Biochemist: Which surface of this holo-ACP synthase, from Archangiaceae, does the nanobody cover? Here are the sequences, each numbered sequentially from its first residue.

Target: MRLVGHGIDIVEVGRIRDLLATSREDFEPAWFTSVEQEAARQHPDPAAFYARRHAAKEAVLKALGTGLTQDIAPIDVEIQAQESGAPVVVLSGGALAVAKQLGIRRWLLSISDTEHLAIASALALQDDS

Starting nanobody: QVQLQESGGGLVMTGGSLRLSCAVSGRKVPFFQAAWFRQAPGKEREFVSGMLWYNGETYSADSVKDRFTISRDKTKNTVYLQMNSLKPEDTAVYYCAASLSIYPESVIRPEGLAYWGQGTQVTVSS

The two are predicted to dock like this:
């Protein structure tokens, strides 16, 4: 496996909390899939949950080298959890198309947080050529 | 297909005022930031003013912060730039831009913005 991209992002949980308090109906569907929204509803602090997901999506988009574009939206990056709690990256839409062009076969994603900050690191990996 | 469409440009005398509008259409997912940039002939596109859509927080270049005000109309999905006390050096093509990013620093440089209008000419004459 060969490393072809790396992204890191940090977000203030308070910023996410403010967005949810003032603009949930716009922010939530723009940034989070229905799967992520359902998981957030089960979490005791949805703002902290969404902050972790937002940081993870940003890290993945940075590792792709594109960020957000007209063809790449935040919902193209879905962060799921394995039974162990380990995060998993699932791409769709324009993000998946770019990953295929780059030959990306795997993602490694790590997320850490405090009550105030969430940080994520994403590694994009391809097969040895 | 996202469209940002500026309007309100024109010719105005020194000391006058103009209000630019930027209408956003063709996308169901709202942008979270908007910005105005301008480009004078022979110069690079430069940041004028930006705002966080969700809370109304604004940022402006020092050269315009006391004269230009960015605002929004949530019901019309429209961003405005009120330009007062206009000077000849404000003559430029003014561009509206938008972003899904929630980070204020992402709208200060043109590279942080993927969605642009076609521009509207503002000419300030003596």
């Amino acid at each position: 496996m060969r490393l072809v991209g790396h992204g890191i992002d940090i977000v203030e949980v308070g910023r996410i909390r403010d967005l949810l308090a003032t603009s949930r109906e716009d922010f939530e569907p723009a940034w989070f899939t229905s799967v992520e929204q359902e998981a957030a509803r089960q979490h005791p602090d949805p703002a902290a949950f969404y902050a972790r997901r937002h940081a993870a999506k940003e890290a993945v988009l940075k590792a792709l080298g594109t960020g957000l574009t007209q063809d790449i939206a935040p919902i193209d990056v879905e962060i799921q959890a394995q039974e162990s709690g380990a995060p998993v990256v699932v791409l769709s839409g324009g993000a998946l198309a770019v990953a295929k062009q780059l030959g990306i076969r795997r993602w490694l994603l790590s997320i850490s947080d405090t009550e105030h900050l969430a940080i994520a690191s994403a590694l994009a990996l391809q097969d040895d050529s | 297909q996202v469209q940002l469409q500026e309007s309100g440009g024109g010719l105005v005398m020194t000391g006058g005022s103009l209000r630019l509008s930027c209408a956003v259409s063709g996308r169901k997912v709202p942008f979270f930031q908007a910005a105005w940039f301008r480009q004078a002939p022979g110069k690079e596109r430069e940041f004028v003013s930006g705002m966080l859509w969700y809370n109304g927080e604004t940022y402006s270049a020092d050269s315009v912060k006391d004269r230009f005000t960015i605002s929004r109309d949530k019901t019309k999905n429209t961003v405005y730039l009120q330009m007062n006390s206009l000077k000849p050096e404000d003559t430029a093509v003014y561009y509206c831009a938008a972003s899904l990013s929630i980070y204020p620093e992402s709208v200060i440089r043109p590279e942080g913005l993927a969605y642009w209008g076609q521009g509207t000419q503002v000419t300030v004459s003596s």

Structural biologist: The structures are modelled, so every effect on binding is a prediction rather than a measurement. The nanobody covers a largely helical patch that includes the target's R15, L19, D26, F27, A30, W31 and H54. Beside it lie a strand carrying D9 to V11 and a loop carrying L68 to Q70. CDR1 and CDR2 rest on the helices, while CDR3 reaches across helices, strand and loop.

Biochemist: Take the mutant Y54→F + Y115→K, in CDR2 and CDR3. How does it compare with the starting design?

Structural biologist: The modelled interface deteriorates. Without its hydroxyl, binder position 54 gives up a hydrogen bond to target R15, and it leaves L19 for D26 and A30. Binder K115 rests on target L68, whereas the tyrosine lay against T69 and Q70 and bonded to the T69 backbone. The whole pose shifts, forming new salt bridges but breaking binder L100's backbone hydrogen bond to target W31. Either substitution could be responsible.

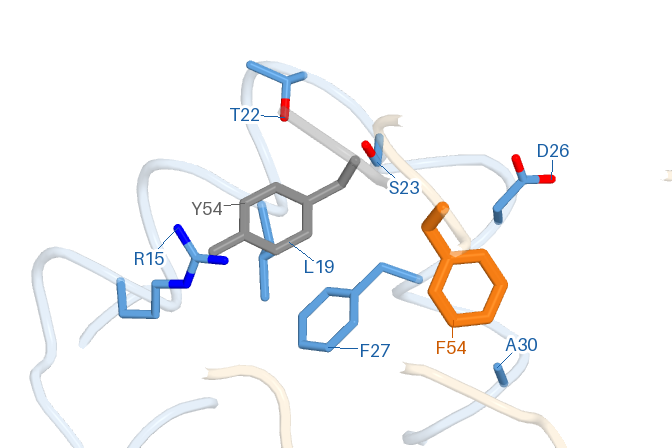
Y54→F near target R15, L19, D26 and A30, with the old side chain gray, the new one orange and target residues blue. Throughout, dashed lines are the polar contacts of just the one model drawn; some don't hold up in repeat predictions, and the text doesn't count them.

Biochemist: What about I102→L, in CDR3?

Structural biologist: That is a large predicted loss. The binder's isoleucine nestles against target R15, L19 and H54, but with leucine the complex cannot be modelled with confidence. The two are isomers, so I infer that shape matters here, perhaps the branch next to isoleucine's backbone.

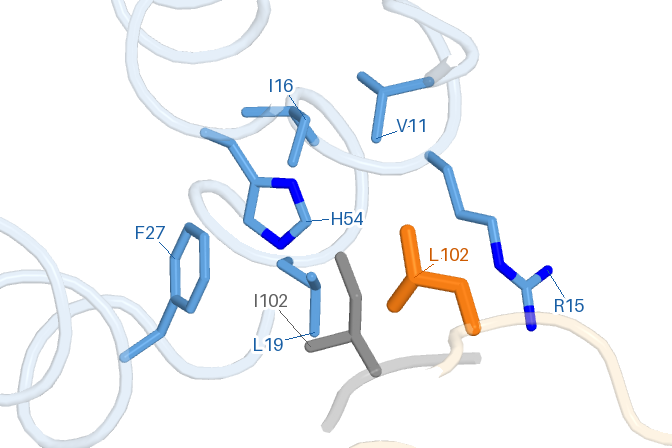
I102→L among target R15, L19, F27 and H54.

Biochemist: And Y54→D on its own?

Structural biologist: Predicted binding is essentially unchanged. The binder's aspartate replaces the hydrogen bond to target R15 with a salt bridge and still touches L19. The ring seems dispensable when a polar partner for that arginine remains. The starting design is still the current lead.

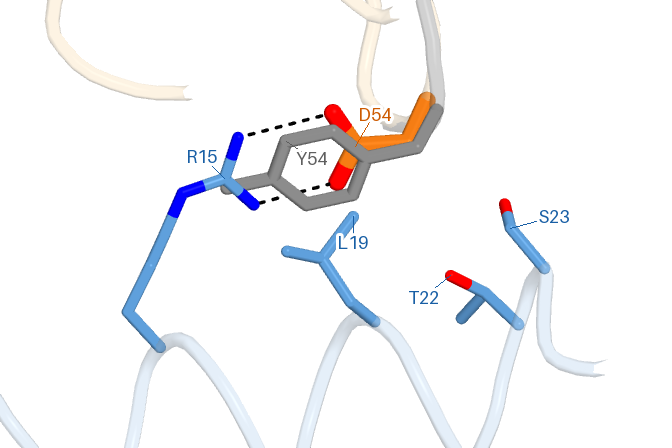
Y54→D beside target R15 and L19.

Biochemist: In CDR1, what does F32→W do?

Structural biologist: It is predicted to impair binding severely. Binder F32 sits against target D26, F27, A30 and W31, and the tryptophan mutant has no reliable placement. The larger double ring probably does not fit a space that suits phenylalanine.

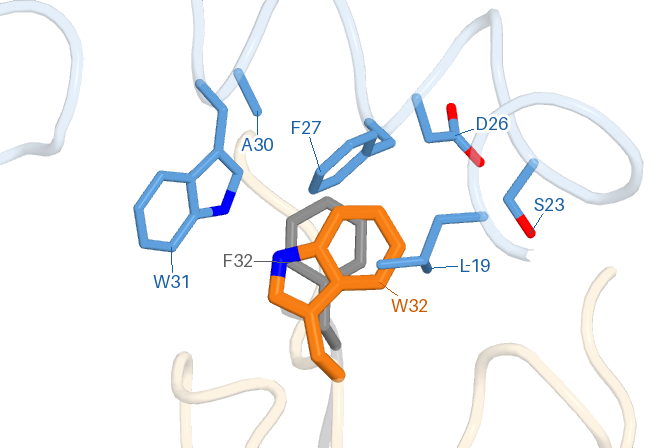
F32→W with target D26, F27, A30 and W31.

Biochemist: How does Y103→M + P104→D fare, in CDR3?

Structural biologist: The modelled interface deteriorates sharply. Binder Y103 hydrogen-bonds to target D9 and the I10 backbone while lying against V11, H54 and E58; its neighbor P104 only grazes R15. Methionine cannot replace the hydroxyl, and aspartate removes proline's backbone constraint. With no trustworthy pose, I cannot separate those effects.

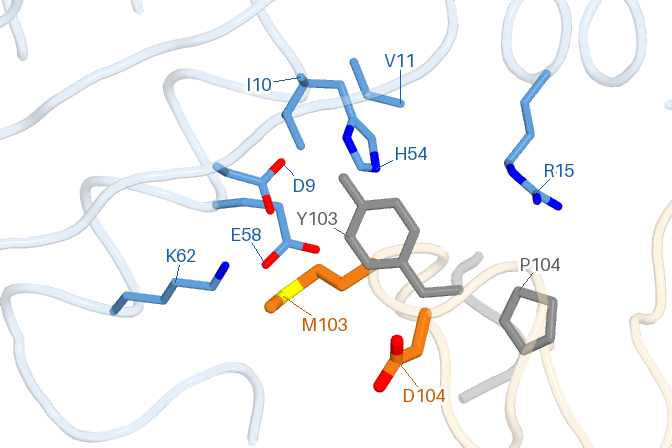
Y103→M + P104→D, laid onto the earlier design's pose, near target D9, I10, V11 and R15.

Biochemist: And if the pair is F32→I + Y103→R?

Structural biologist: A predicted loss. Binder R103 forms a salt bridge with target D9 and keeps the bond to the I10 backbone, but the tyrosine's packing is gone. Binder I32 reaches only target F27, losing D26, A30 and W31. Thinner packing at either position could outweigh the charge pairing.

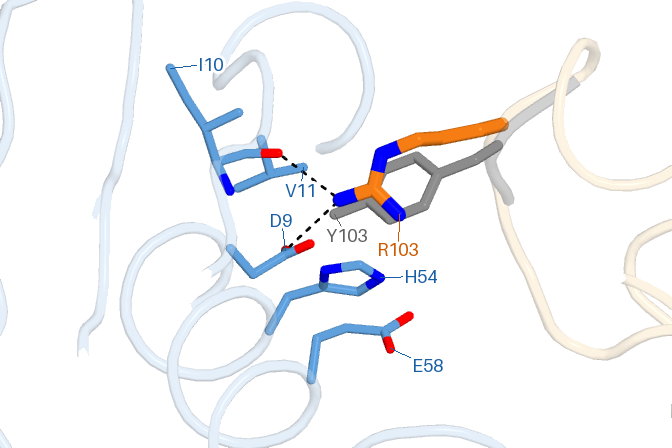
Y103→R beside target D9, I10, V11, H54 and E58.

Biochemist: What happens with L52→P, in CDR2?

Structural biologist: This is predicted to impair binding. Binder L52 only brushes target R15, and the proline makes no lasting contact. Yet the pose moves: despite new contacts elsewhere, binder Y103 loses target D9 and binder P30 loses target D26. Proline may distort the backbone that supports the binding loops.

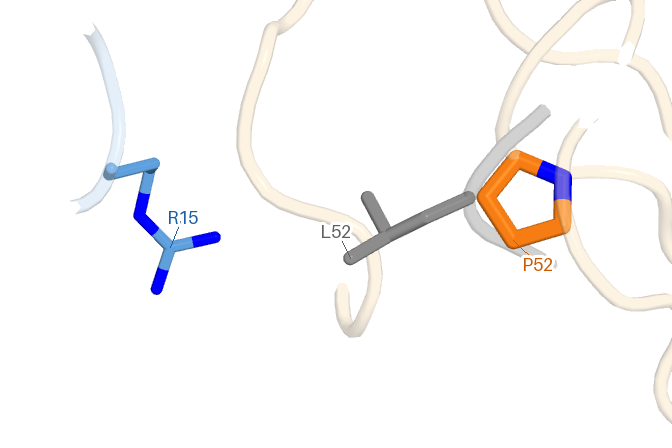
L52→P near target R15.

Biochemist: What of P30→R + I102→W, spanning CDR1 and CDR3?

Structural biologist: Predicted binding is much impaired. Binder P30 normally leans on target D26, where an arginine could in principle pair with the acid, but no dependable pose emerges. Tryptophan may be too bulky for binder I102's place by target L19 and H54, though it is not isolated here.

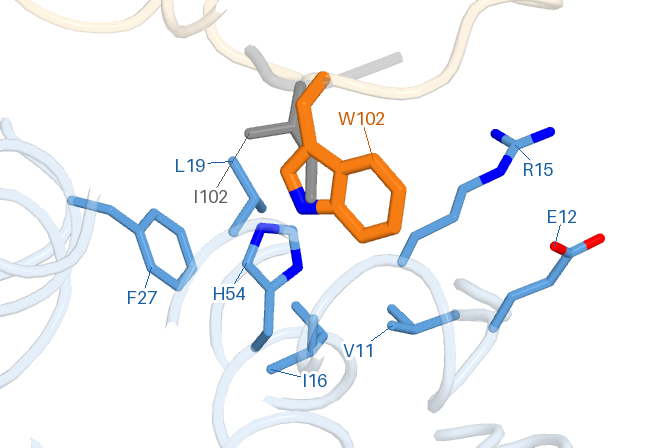
I102→W among target R15, L19, F27 and H54.

Biochemist: What does S101→G do in CDR3?

Structural biologist: The modelled interface improves, making this mutant the current lead. The binder's serine grazes target L68, and the glycine grazes both L68 and W31, too small a difference to explain the result. Glycine may allow a backbone turn that seats the neighboring residues better.

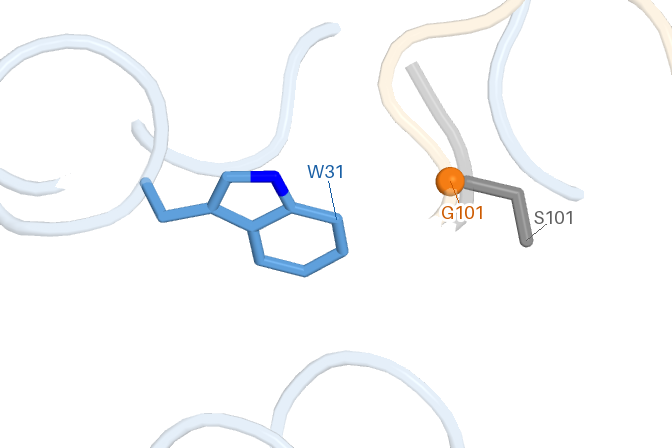
S101→G near target W31.

Biochemist: From that lead, how about G101→N + P104→S?

Structural biologist: The predicted loss is large, and the binder's position becomes uncertain. In the current lead, binder G101 lies close to target W31 and L68, and binder P104 packs against target R15. Replacing both glycine and proline could reshape the loop, but neither can be singled out.

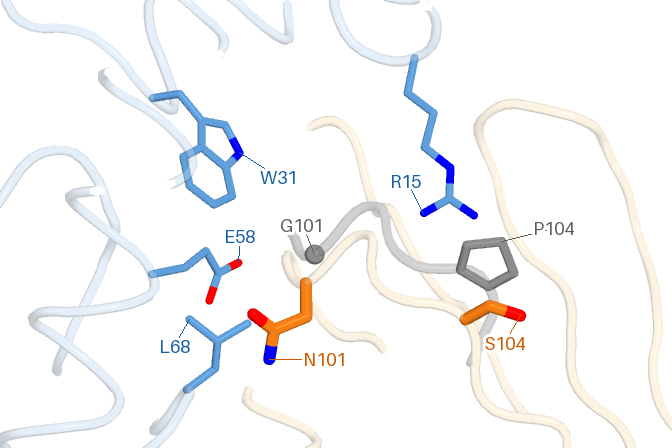
G101→N + P104→S with target R15, W31, E58 and L68.

Biochemist: And Y103→W + P104→V?

Structural biologist: Here the modelled interface deteriorates badly, leaving no convincing pose. The lead's Y103 hydrogen-bonds to target D9 and H54, which a bulkier tryptophan may be unable to reproduce. Valine offers a nonpolar surface to target R15, but lacks the ring that restrains the binder's backbone.

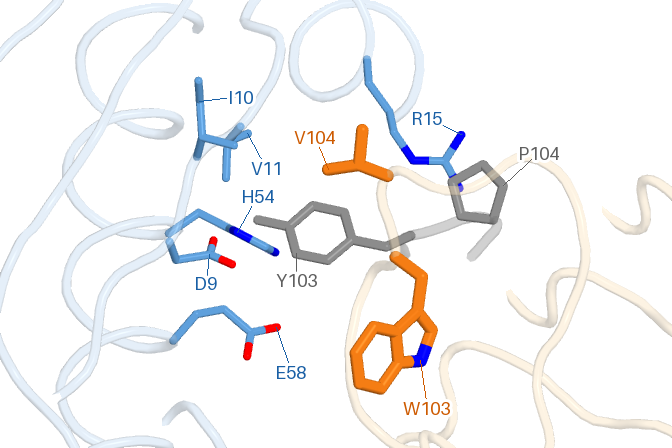
Y103→W + P104→V near target D9, V11, R15 and H54.

Biochemist: What does P104→D do by itself?

Structural biologist: It causes a large predicted loss on its own. An acid beside target R15 looks attractive, yet the binder can no longer be placed reliably. Proline's packing or its hold on the loop's shape probably matters more. Losing it might also account for the earlier double mutants that changed this position.

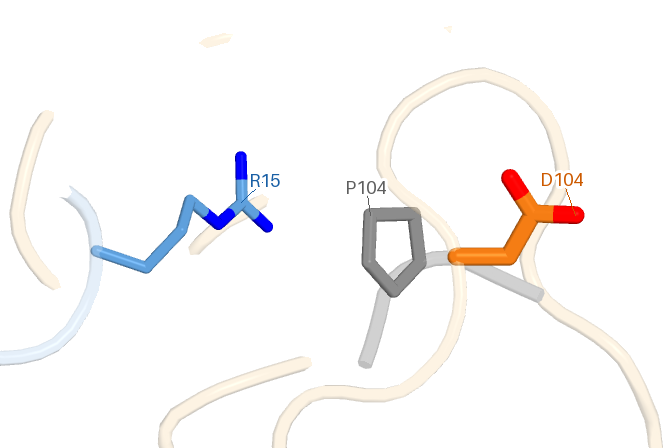
P104→D beside target R15.

Biochemist: How does I102→W + Y115→N compare?

Structural biologist: It is predicted to impair binding greatly. The substitutions remove binder I102, which meets target R15, L19 and H54, and binder Y115, which rests on target Q70. The resulting pose is too uncertain to interpret. Crowding at position 102 would fit both tryptophan mutants, although each carries another change.

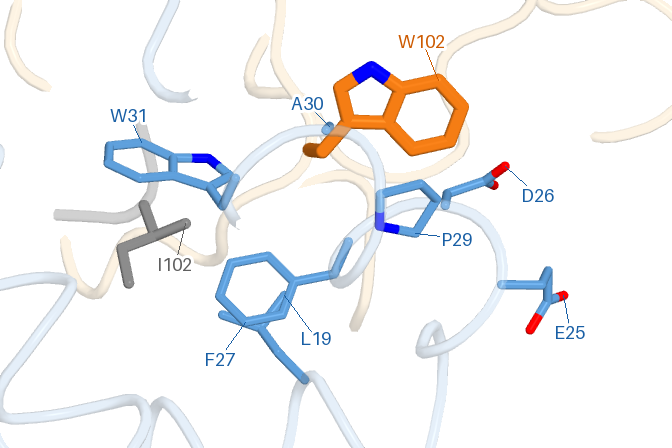
I102→W, laid onto the earlier design's pose, with target L19, D26, F27, A30 and W31.

Biochemist: What about Y103→K + R109→K, both in CDR3?

Structural biologist: That is a predicted gain, and both substitutions pass into the current lead. Binder K103 trades the tyrosine's hydrogen bonds to target D9 and H54 for a salt bridge with D9 and a bond to the I10 backbone. It keeps the packing on V11, which arginine lacked, though it comes near the like charge of target K62. Binder I102 also gains target F27. Binder position 109 has no stable contact before or after, so K103 is the likelier cause, but that is an inference.

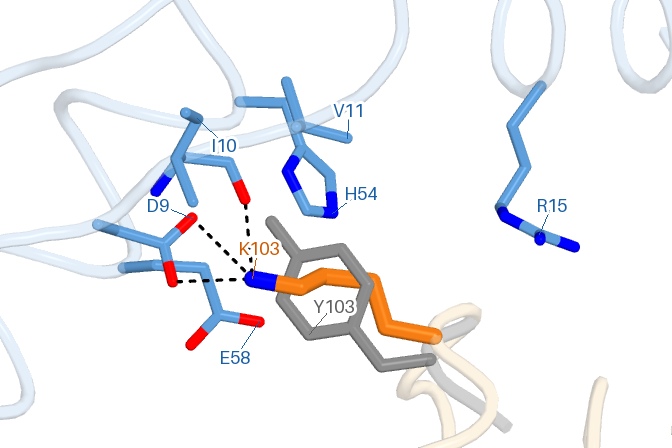
Y103→K with target D9, I10, V11, H54 and E58.

Biochemist: On that background, what does I102→A do?

Structural biologist: The modelled interface deteriorates drastically, with no credible pose. Binder I102 now fits among target R15, L19, F27 and H54, and alanine presumably leaves that space unfilled. Taken with the leucine result, this suggests that both volume and shape count.

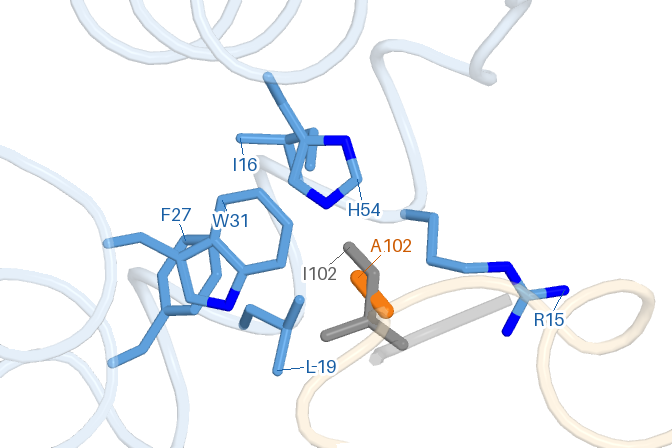
I102→A among target R15, L19, F27 and H54.

Biochemist: And G101→Y + K103→T?

Structural biologist: A large predicted loss. Binder Y101 does pack against target W31, L68, A73 and P74, where glycine made only glancing contact. But binder T103 merely skims target L19 and H54, abandoning the lysine's hold on D9, I10 and V11. The added packing may not repay that loss, or the tyrosine may itself displace the loop.

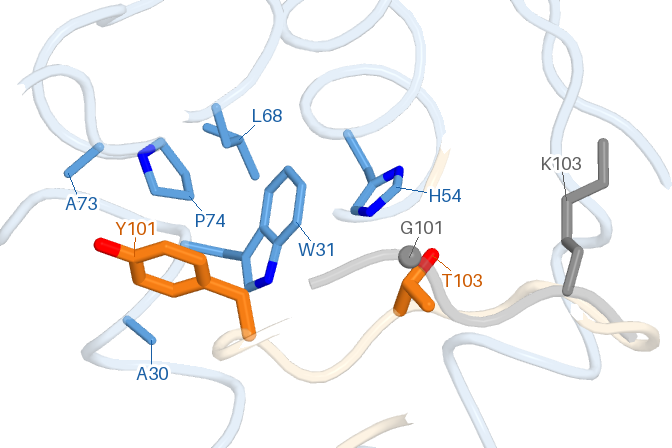
G101→Y + K103→T, with the old binder laid onto the new pose, near target W31, H54, L68 and P74.

Biochemist: How does S99→G + L113→Y fare, in CDR3?

Structural biologist: It is predicted to improve binding, and both substitutions are kept. Their own contacts are minor: binder position 99 loses a light touch on target L68, and position 113 acquires one. Nearby, however, binder E111 and A114 form backbone-to-backbone hydrogen bonds with target L68, and binder L100 packs against target W31. The pair may let CDR3 settle closer to the target's loop, though I cannot apportion the credit.

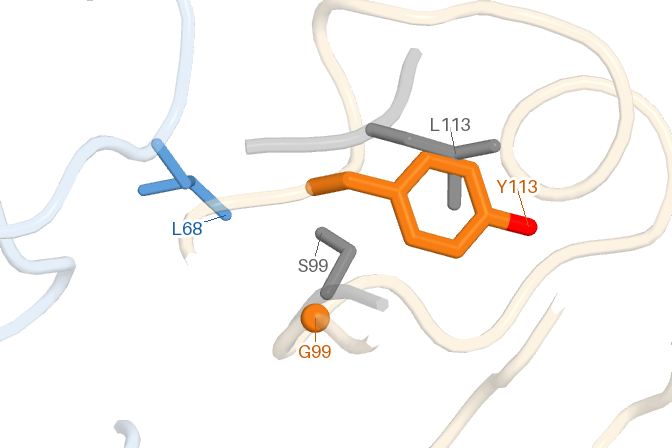
S99→G + L113→Y near target L68.

Biochemist: Which design is best overall?

Structural biologist: That last mutant, which carries S99→G + S101→G + Y103→K + R109→K + L113→Y, all in CDR3. Its modelled interface is confidently placed and greatly improved over the start.

Final nanobody: QVQLQESGGGLVMTGGSLRLSCAVSGRKVPFFQAAWFRQAPGKEREFVSGMLWYNGETYSADSVKDRFTISRDKTKNTVYLQMNSLKPEDTAVYYCAAGLGIKPESVIKPEGYAYWGQGTQVTVSS

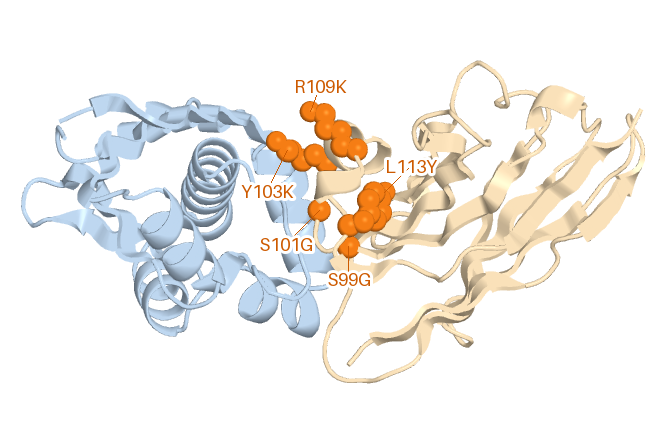
The whole final complex, with the target pale blue, the binder pale orange and side chains that differ from the start as orange spheres.

Biochemist: So what does this target want from a binder?

Structural biologist: The predictions favor closely fitted nonpolar side chains on the helical patch: phenylalanine at binder position 32 against target D26, F27 and A30, and isoleucine at 102 against target L19, F27 and H54. Binder L100, never varied, adds packing and a backbone bond to target W31.

Around that core, they favor lysine at binder 103 to pair with target D9 and reach the I10 backbone. Target R15 takes a polar partner at binder 54, either tyrosine or aspartate, along with a salt bridge from binder E57. CDR3 does best with glycine at 101, proline at 104, and the G99 and Y113 pair that accompanies backbone bonding to target L68.

They disfavor tryptophan at binder 32, proline at 52, and every replacement tried at 102 or 104, although some appear only in pairs. Extra bulk or a tempting charge pair seems a poor trade when it disturbs the fit of the loops.